Student: The target is small ribosomal subunit protein eS4, from Arthropoda.

Target sequence: MQRLIKVDGEVRTDSNYPAGFMDVITIDNTGEYFRLVYNVKGCFAIHRITAEYKLCKVRRVQVGPKGIPFITTHDGRTIRYPDPLVKVNDTIQLDIATNKIMDFIKFDSGNLWMIIGGCNLGRVGTTINRERYPGSFDIAHVKDALGHLFATRLNNVFIIGKGSKAYISLPRDKGC

Starting minibinder: SEKRIKLLRAILREFMEIAMYYLRRARRSSDSREKRHSYEMHRIYMELYYRFLAKLKAALAAQ

In silico complex, binder last:
Amino acid sequence: MQRLIKVDGEVRTDSNYPAGFMDVITIDNTGEYFRLVYNVKGCFAIHRITAEYKLCKVRRVQVGPKGIPFITTHDGRTIRYPDPLVKVNDTIQLDIATNKIMDFIKFDSGNLWMIIGGCNLGRVGTTINRERYPGSFDIAHVKDALGHLFATRLNNVFIIGKGSKAYISLPRDKGC
Amino acid sequence: SEKRIKLLRAILREFMEIAMYYLRRARRSSDSREKRHSYEMHRIYMELYYRFLAKLKAALAAQ
């Protein structure tokens, strides 16, 4: 009847929103929060956190009825009246309780990223070289913190910090 | 206290229900990516289950 476990502050009885990367699991009545992240081996890991926020990647920036600007995030959220500097692929820091943008991070080289898909899942770094090919997938050429160079699709690159400042706990060297 | 123990038991029940949902989903799936994802989610909720089981054991020992 009553559910104690919530994902992103909502009770998860609806199959439309399966739990995924960056999601926050909340246990009602205890005030405990857990964030779902990737470890260095590309497996999910759970990190206990003290503040109920998540990072969201901007998928679209649009103008709605009566010229009202809004963004759509990777997890399907719509947020009205974003800062005009917020563009597609930027990361916002979202307060889950208020659905309000607390901060944002530009999708630029020098900012901390994590790979959230493909063969290099879970890698982190700061170096990005972006190329865009007409009519096909955007490709990013990245260099991780260990100096490994690889290509990945742009949609696999998730900005998680400004410069060296991480906005989430960084993955630890633990296996699946 | 009895209130804390009752709460911990309810939390454990919900974590197990969610963990078993993902285990069944993983076993039924024919898509390798969905299968891997569901096994990963089962593991995460089992980890949460065991963390809270330890809390329950501590609360029972303090009675």

Tutor: Every structure and effect here comes from comparing computed models, and none is measured.

Student: The first mutant changes binder glutamate 47, which only grazes target Ile46, to alanine. What happens?

Tutor: It is predicted to be neutral, so the starting design remains the parent. Ala47 has no steady contact, while binder Arg51 picks up target Phe34. The glutamate seems to contribute little.

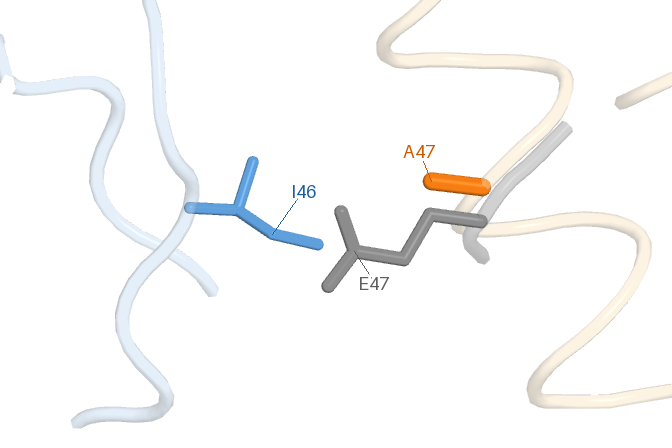
Glutamate 47 to alanine near target Ile46, with the old side chain gray, the new one orange and target residues blue. Here and below, any dashes link polar atoms that lie close in one sampled model; the text goes by what most predictions agree on, which may be fewer bonds.

Student: Binder Ile11 and Phe15 both rest on target Ile27, and Phe15 also on Ile5. What about isoleucine 11 to serine with phenylalanine 15 to tyrosine?

Tutor: Computed binding goes down sharply, and no reliable complex emerges. Hydroxyl groups probably suit these nonpolar partners poorly, though either substitution could be responsible.

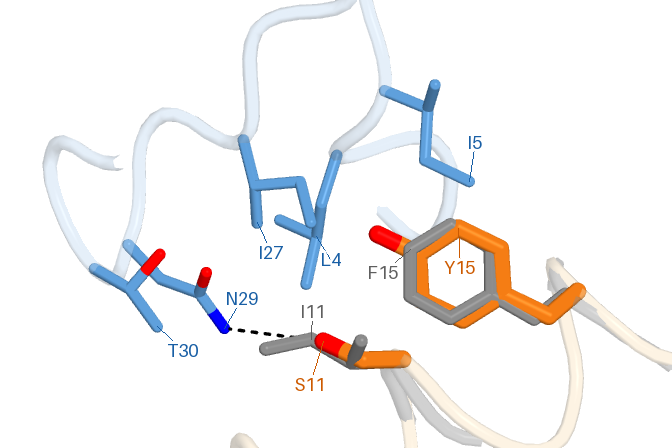
Isoleucine 11 to serine and phenylalanine 15 to tyrosine, near target Ile5 and Ile27.

Student: Suppose phenylalanine 15 to tyrosine comes instead with leucine 48 to isoleucine, where the leucine touches target Phe34?

Tutor: The calculation strongly disfavors this pair too, leaving the binder's placement uncertain. Tyr15 is common to both mutants, which makes it a suspect without proving the case.

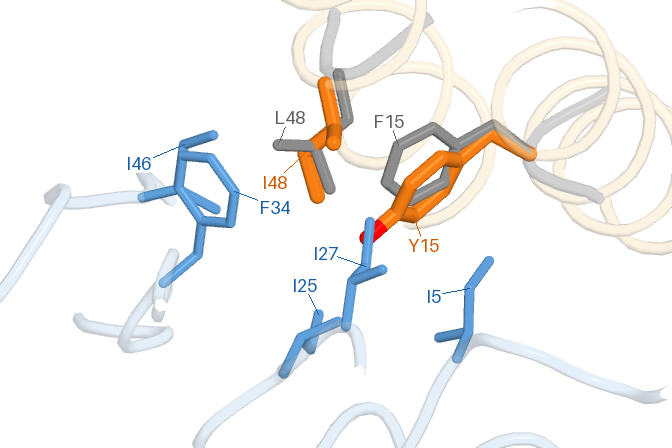
Phenylalanine 15 to tyrosine and leucine 48 to isoleucine, near target Ile5, Ile27 and Phe34.

Student: On the binder's second helix, Ile44 sits against target Leu36, Phe44, Ala45 and Ile46. How does isoleucine 44 to aspartate fare?

Tutor: It is predicted to bind far more weakly, with no trustworthy bound structure. Burying a charge among these hydrophobic strand residues would likely strip away its water without compensation.

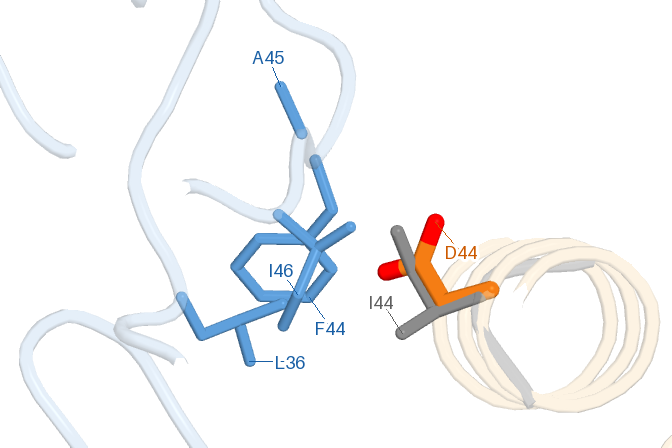
Isoleucine 44 to aspartate, overlaid on the parent's pose, with target Leu36, Phe44, Ala45 and Ile46.

Student: And tyrosine 45 to leucine with leucine 48 to isoleucine? The original residues meet target Ile25 and Phe34, respectively.

Tutor: Together they are predicted to be highly deleterious, and the binder finds no convincing position. Leucine may not fill the space of the tyrosine ring, but its effect is not isolated.

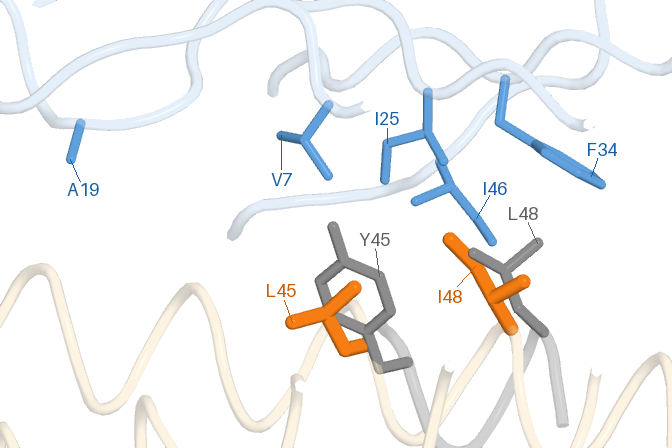
Tyrosine 45 to leucine and leucine 48 to isoleucine, near target Ile25 and Phe34.

Student: Back on the first helix, against target Ile27, what does isoleucine 11 to lysine do alone?

Tutor: Computed binding drops steeply. There is no dependable structure to inspect, but a charged side chain is plausibly a poor replacement for compact hydrophobic packing.

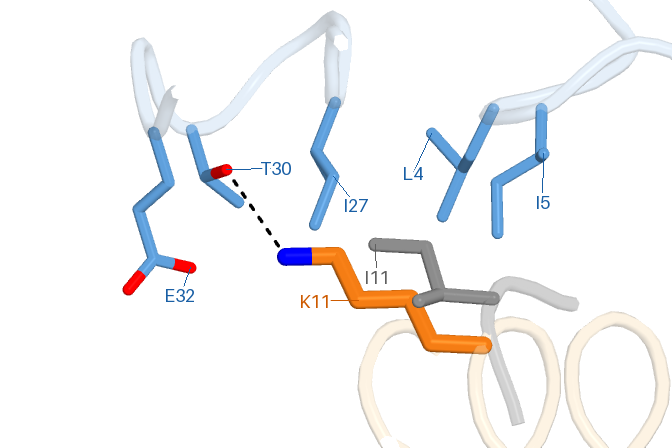
Isoleucine 11 to lysine, near target Leu4, Ile5 and Ile27.

Student: Binder Met41 lies on target Leu36 and Phe44. What about methionine 41 to histidine, plus glutamate 47 to glutamine beside target Ile46?

Tutor: That is predicted to weaken binding. His41 touches target Ala19 and Phe44 and hydrogen-bonds to the Ala19 backbone, but leaves Leu36. Gln47 still only brushes target Ile46. Binder Arg51 gains target Phe34, while binder Glu40 loses target Cys43 and its bond to the Phe44 backbone. The new contacts apparently do not repay the losses.

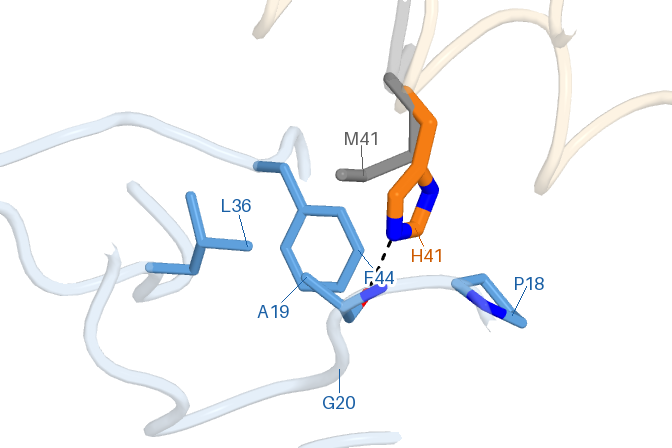
Methionine 41 to histidine, near target Ala19, Leu36 and Phe44.

Student: What if methionine 41 to valine is paired with tyrosine 45 to methionine, over target Leu36, Phe44 and Ile25?

Tutor: The pair is heavily disfavored by the calculation, and its docking is unresolved. Both side chains shrink, so gaps in the packing are one possible cause.

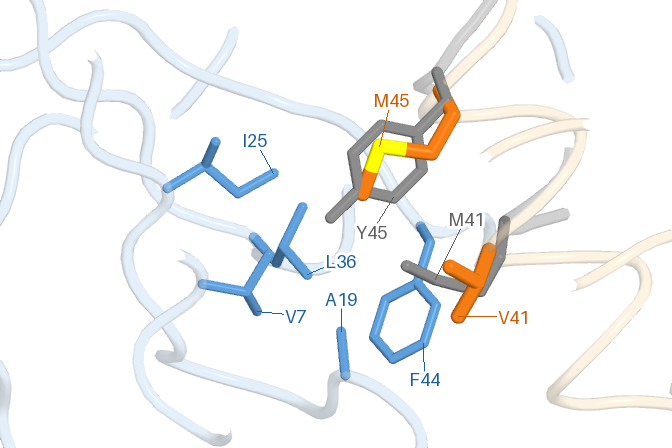
Methionine 41 to valine and tyrosine 45 to methionine, near target Ile25, Leu36 and Phe44.

Student: How about isoleucine 44 to methionine, in the patch around target Leu36 and Ile46?

Tutor: Computed binding goes down, though less than with aspartate. Met44 reaches the same four target residues, but binder Glu40 loses target Cys43. Shape seems to matter here as well as hydrophobicity, with the branched, less flexible isoleucine fitting better.

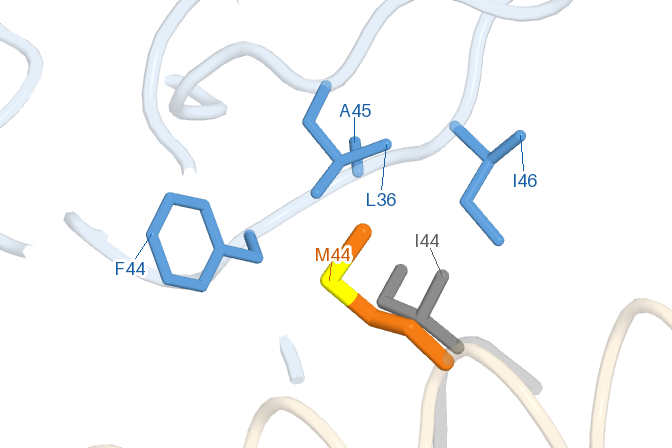
Isoleucine 44 to methionine, with target Leu36, Phe44, Ala45 and Ile46.

Student: Binder His37 hydrogen-bonds to the backbone of target Ala19 and leans on Phe44. What does histidine 37 to phenylalanine do?

Tutor: It is predicted to strengthen binding, and this mutant becomes the parent. Phe37 gives up the hydrogen bond but packs against both target residues. A larger, less polar ring probably covers this spot better.

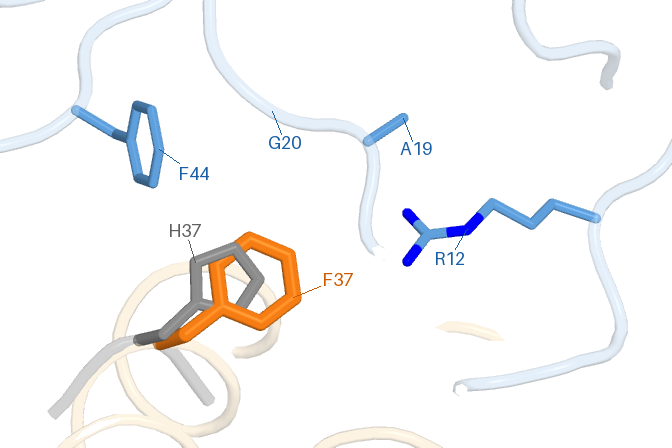
Histidine 37 to phenylalanine, near target Ala19 and Phe44.

Student: In that parent, Arg51 touches target Ile46. What about arginine 51 to tyrosine?

Tutor: Computed binding goes up, so Tyr51 is carried forward. It lies against target Glu32 and Phe34 and hydrogen-bonds to Glu32 and Arg48. Binder Lys55 also no longer sits near the like charge of target Arg48. Ring packing, hydrogen bonds and reduced repulsion may all contribute.

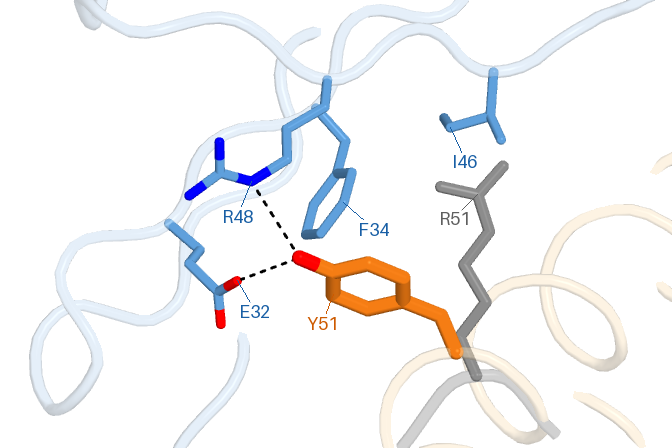
Arginine 51 to tyrosine, with target Glu32, Phe34, Ile46 and Arg48.

Student: Binder Tyr21 contacts Tyr17 in a target loop. How does tyrosine 21 to valine compare?

Tutor: The calculation shows no clear preference, and the parent stays. Val21 makes no lasting contact, suggesting that this loop interaction is dispensable.

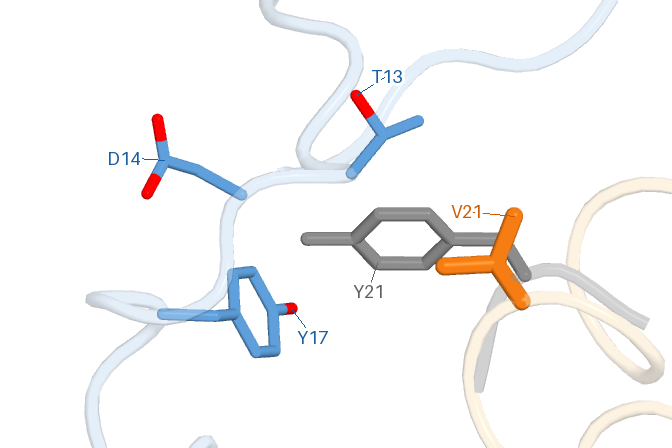
Tyrosine 21 to valine, near target Thr13, Asp14 and Tyr17.

Student: Next is phenylalanine 37 to tyrosine with leucine 48 to isoleucine. The phenylalanine covers target Ala19 and Phe44, and the leucine meets Phe34.

Tutor: This mutant is predicted to bind more tightly, and both substitutions enter the parent. Tyr37 keeps target Phe44 and restores the Ala19 backbone bond, while Ile48 reaches target Ile25, Phe34 and Ile46. Binder Tyr45 gains a hydrogen bond to target Arg12, and Tyr51 packs against target Arg48, although binder Leu7 and Glu14 lose target Leu4 and Ile5, respectively.

Either substitution could supply the gain. Since Ile48 is acceptable here, its earlier partners, Tyr15 and Leu45, look the likelier causes of those losses, though the parent has changed.

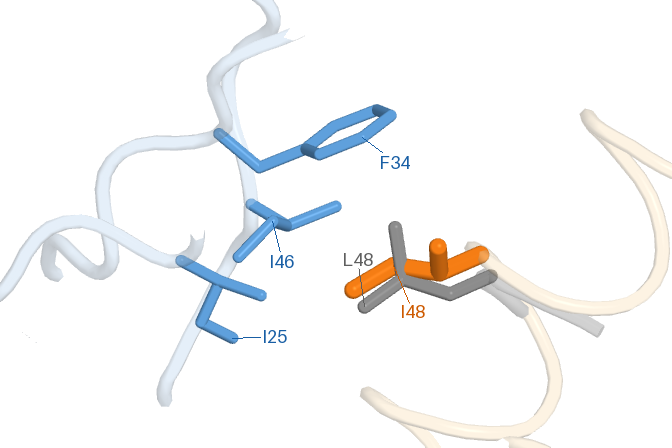
Leucine 48 to isoleucine, with target Ile25, Phe34 and Ile46.

Student: What about isoleucine 11 to tryptophan, at target Ile27, with glutamate 40 to valine? The glutamate touches target Cys43 and Phe44 and bonds to the latter's backbone.

Tutor: The pair is predicted to weaken binding greatly. Trp11 touches target Leu4, Ile27 and Thr30, but binder Leu7, Glu14 and Phe15 lose target Asn29, Leu4 and Ile25, respectively. Val40 keeps only packing against target Phe44. Crowding by tryptophan, the missing hydrogen bond, or both may be responsible.

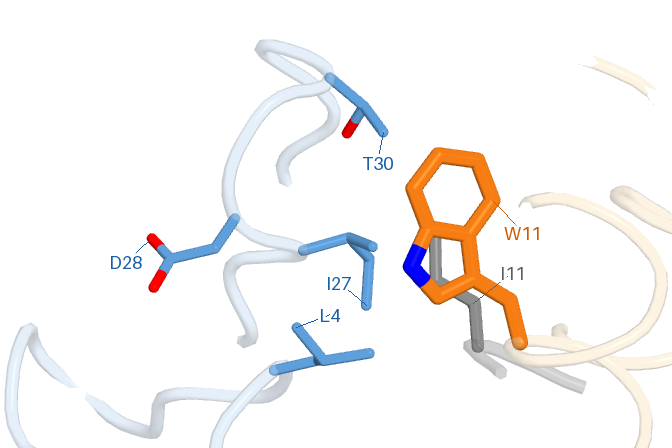
Isoleucine 11 to tryptophan, near target Leu4, Ile27 and Thr30.

Student: Binder Tyr21 now rests on target Ser15 and Asn16. What follows from tyrosine 21 to phenylalanine?

Tutor: Computed binding hardly moves, so the parent is kept. Phe21 has the same partners, and the hydroxyl appears unnecessary.

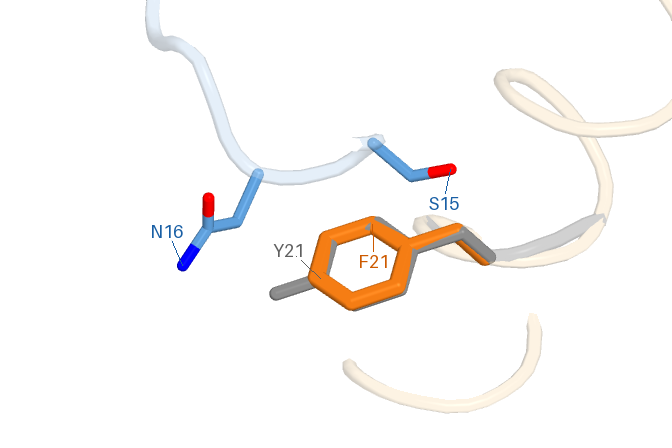
Tyrosine 21 to phenylalanine, with target Ser15 and Asn16.

Student: And tyrosine 22 to histidine? That tyrosine skims target Arg12 and the loop from Ser15 to Pro18.

Tutor: It is predicted to be neutral and is not retained. His22 just brushes target Ser15, while binder Leu7 and Glu14 regain packing with target Leu4 and Ile5. The position is probably too peripheral to matter much.

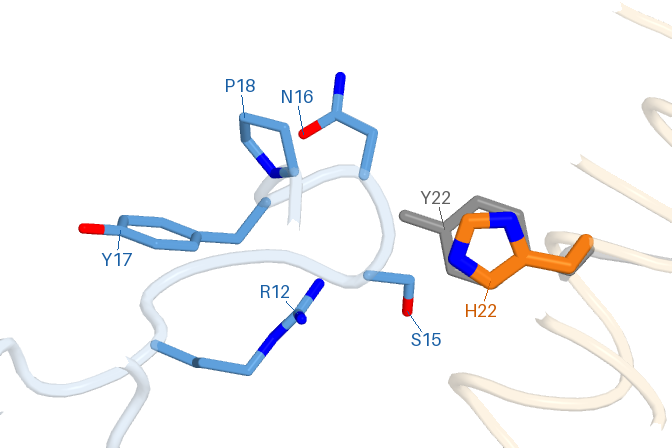
Tyrosine 22 to histidine, near target Arg12 and Ser15 through Pro18.

Student: Binder Ile48 sits among target Ile25, Phe34 and Ile46. How does isoleucine 48 to tyrosine fare?

Tutor: It is strongly disfavored by the calculation. Tyr48 keeps those partners, and binder Leu7, Glu14 and Tyr51 gain target Leu4, Ile5 and Ile46, respectively. However, binder Phe15 loses target Ile25, Tyr37 loses target Phe44, and Met41 loses target Leu36. The bulky ring may prop apart the central packing.

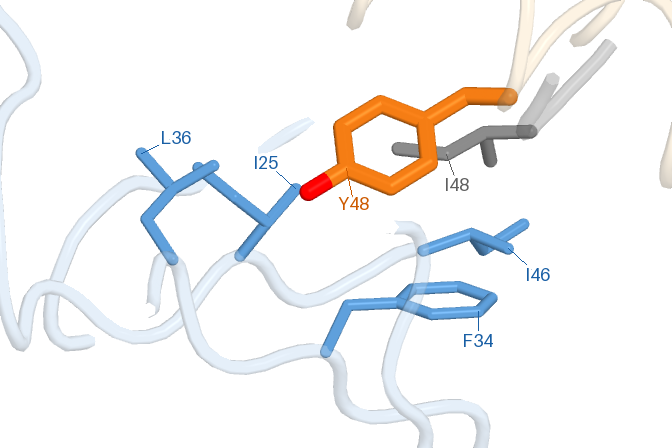
Isoleucine 48 to tyrosine, with target Ile25, Phe34, Leu36 and Ile46.

Student: Which design comes out best overall?

Tutor: The one carrying histidine 37 to tyrosine, leucine 48 to isoleucine and arginine 51 to tyrosine. It is predicted to bind far more tightly than the start, with a confidently modelled interface.

Its sequence: SEKRIKLLRAILREFMEIAMYYLRRARRSSDSREKRYSYEMHRIYMEIYYYFLAKLKAALAAQ

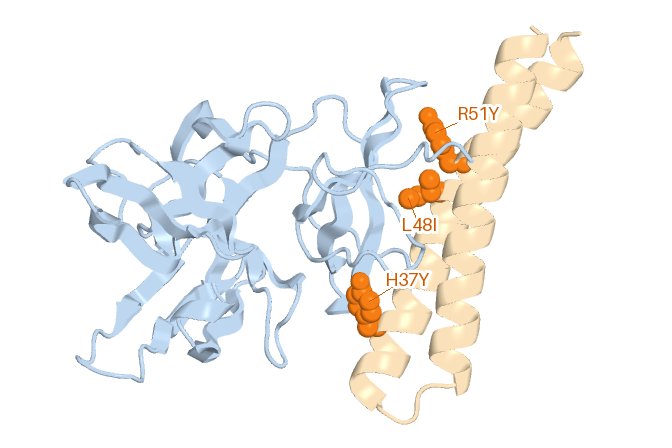
The final complex, with the target pale blue, the binder pale orange and the substituted side chains as orange spheres.

Student: So what does this target want from a binder?

Tutor: The predictions favor closely fitted hydrophobic side chains over the target's strands. Binder Ile11, Phe15 and Phe52 cover target Ile27, Met41 and Ile44 cover target Leu36 and Phe44, and Tyr45 and Ile48 meet target Ile25. Around that core, they favor aromatic rings at binder positions 37 and 51, where tyrosines can hydrogen-bond to the target's Ala19 backbone and Glu32.

The best model also keeps bonds from binder Glu14, Glu40 and Arg43 to the target backbone, and salt bridges from Glu17 and Lys55 to target Arg3 and Glu32, though none is tested alone. Binder positions 21, 22 and 47 tolerate the single substitutions tried.

The predictions argue against lysine at 11, aspartate or methionine at 44, and a bulky ring at 48. Less certainly, because the evidence comes from pairs, they discourage serine or tryptophan at 11, a hydroxyl at 15, and replacing Glu40, Met41 or Tyr45.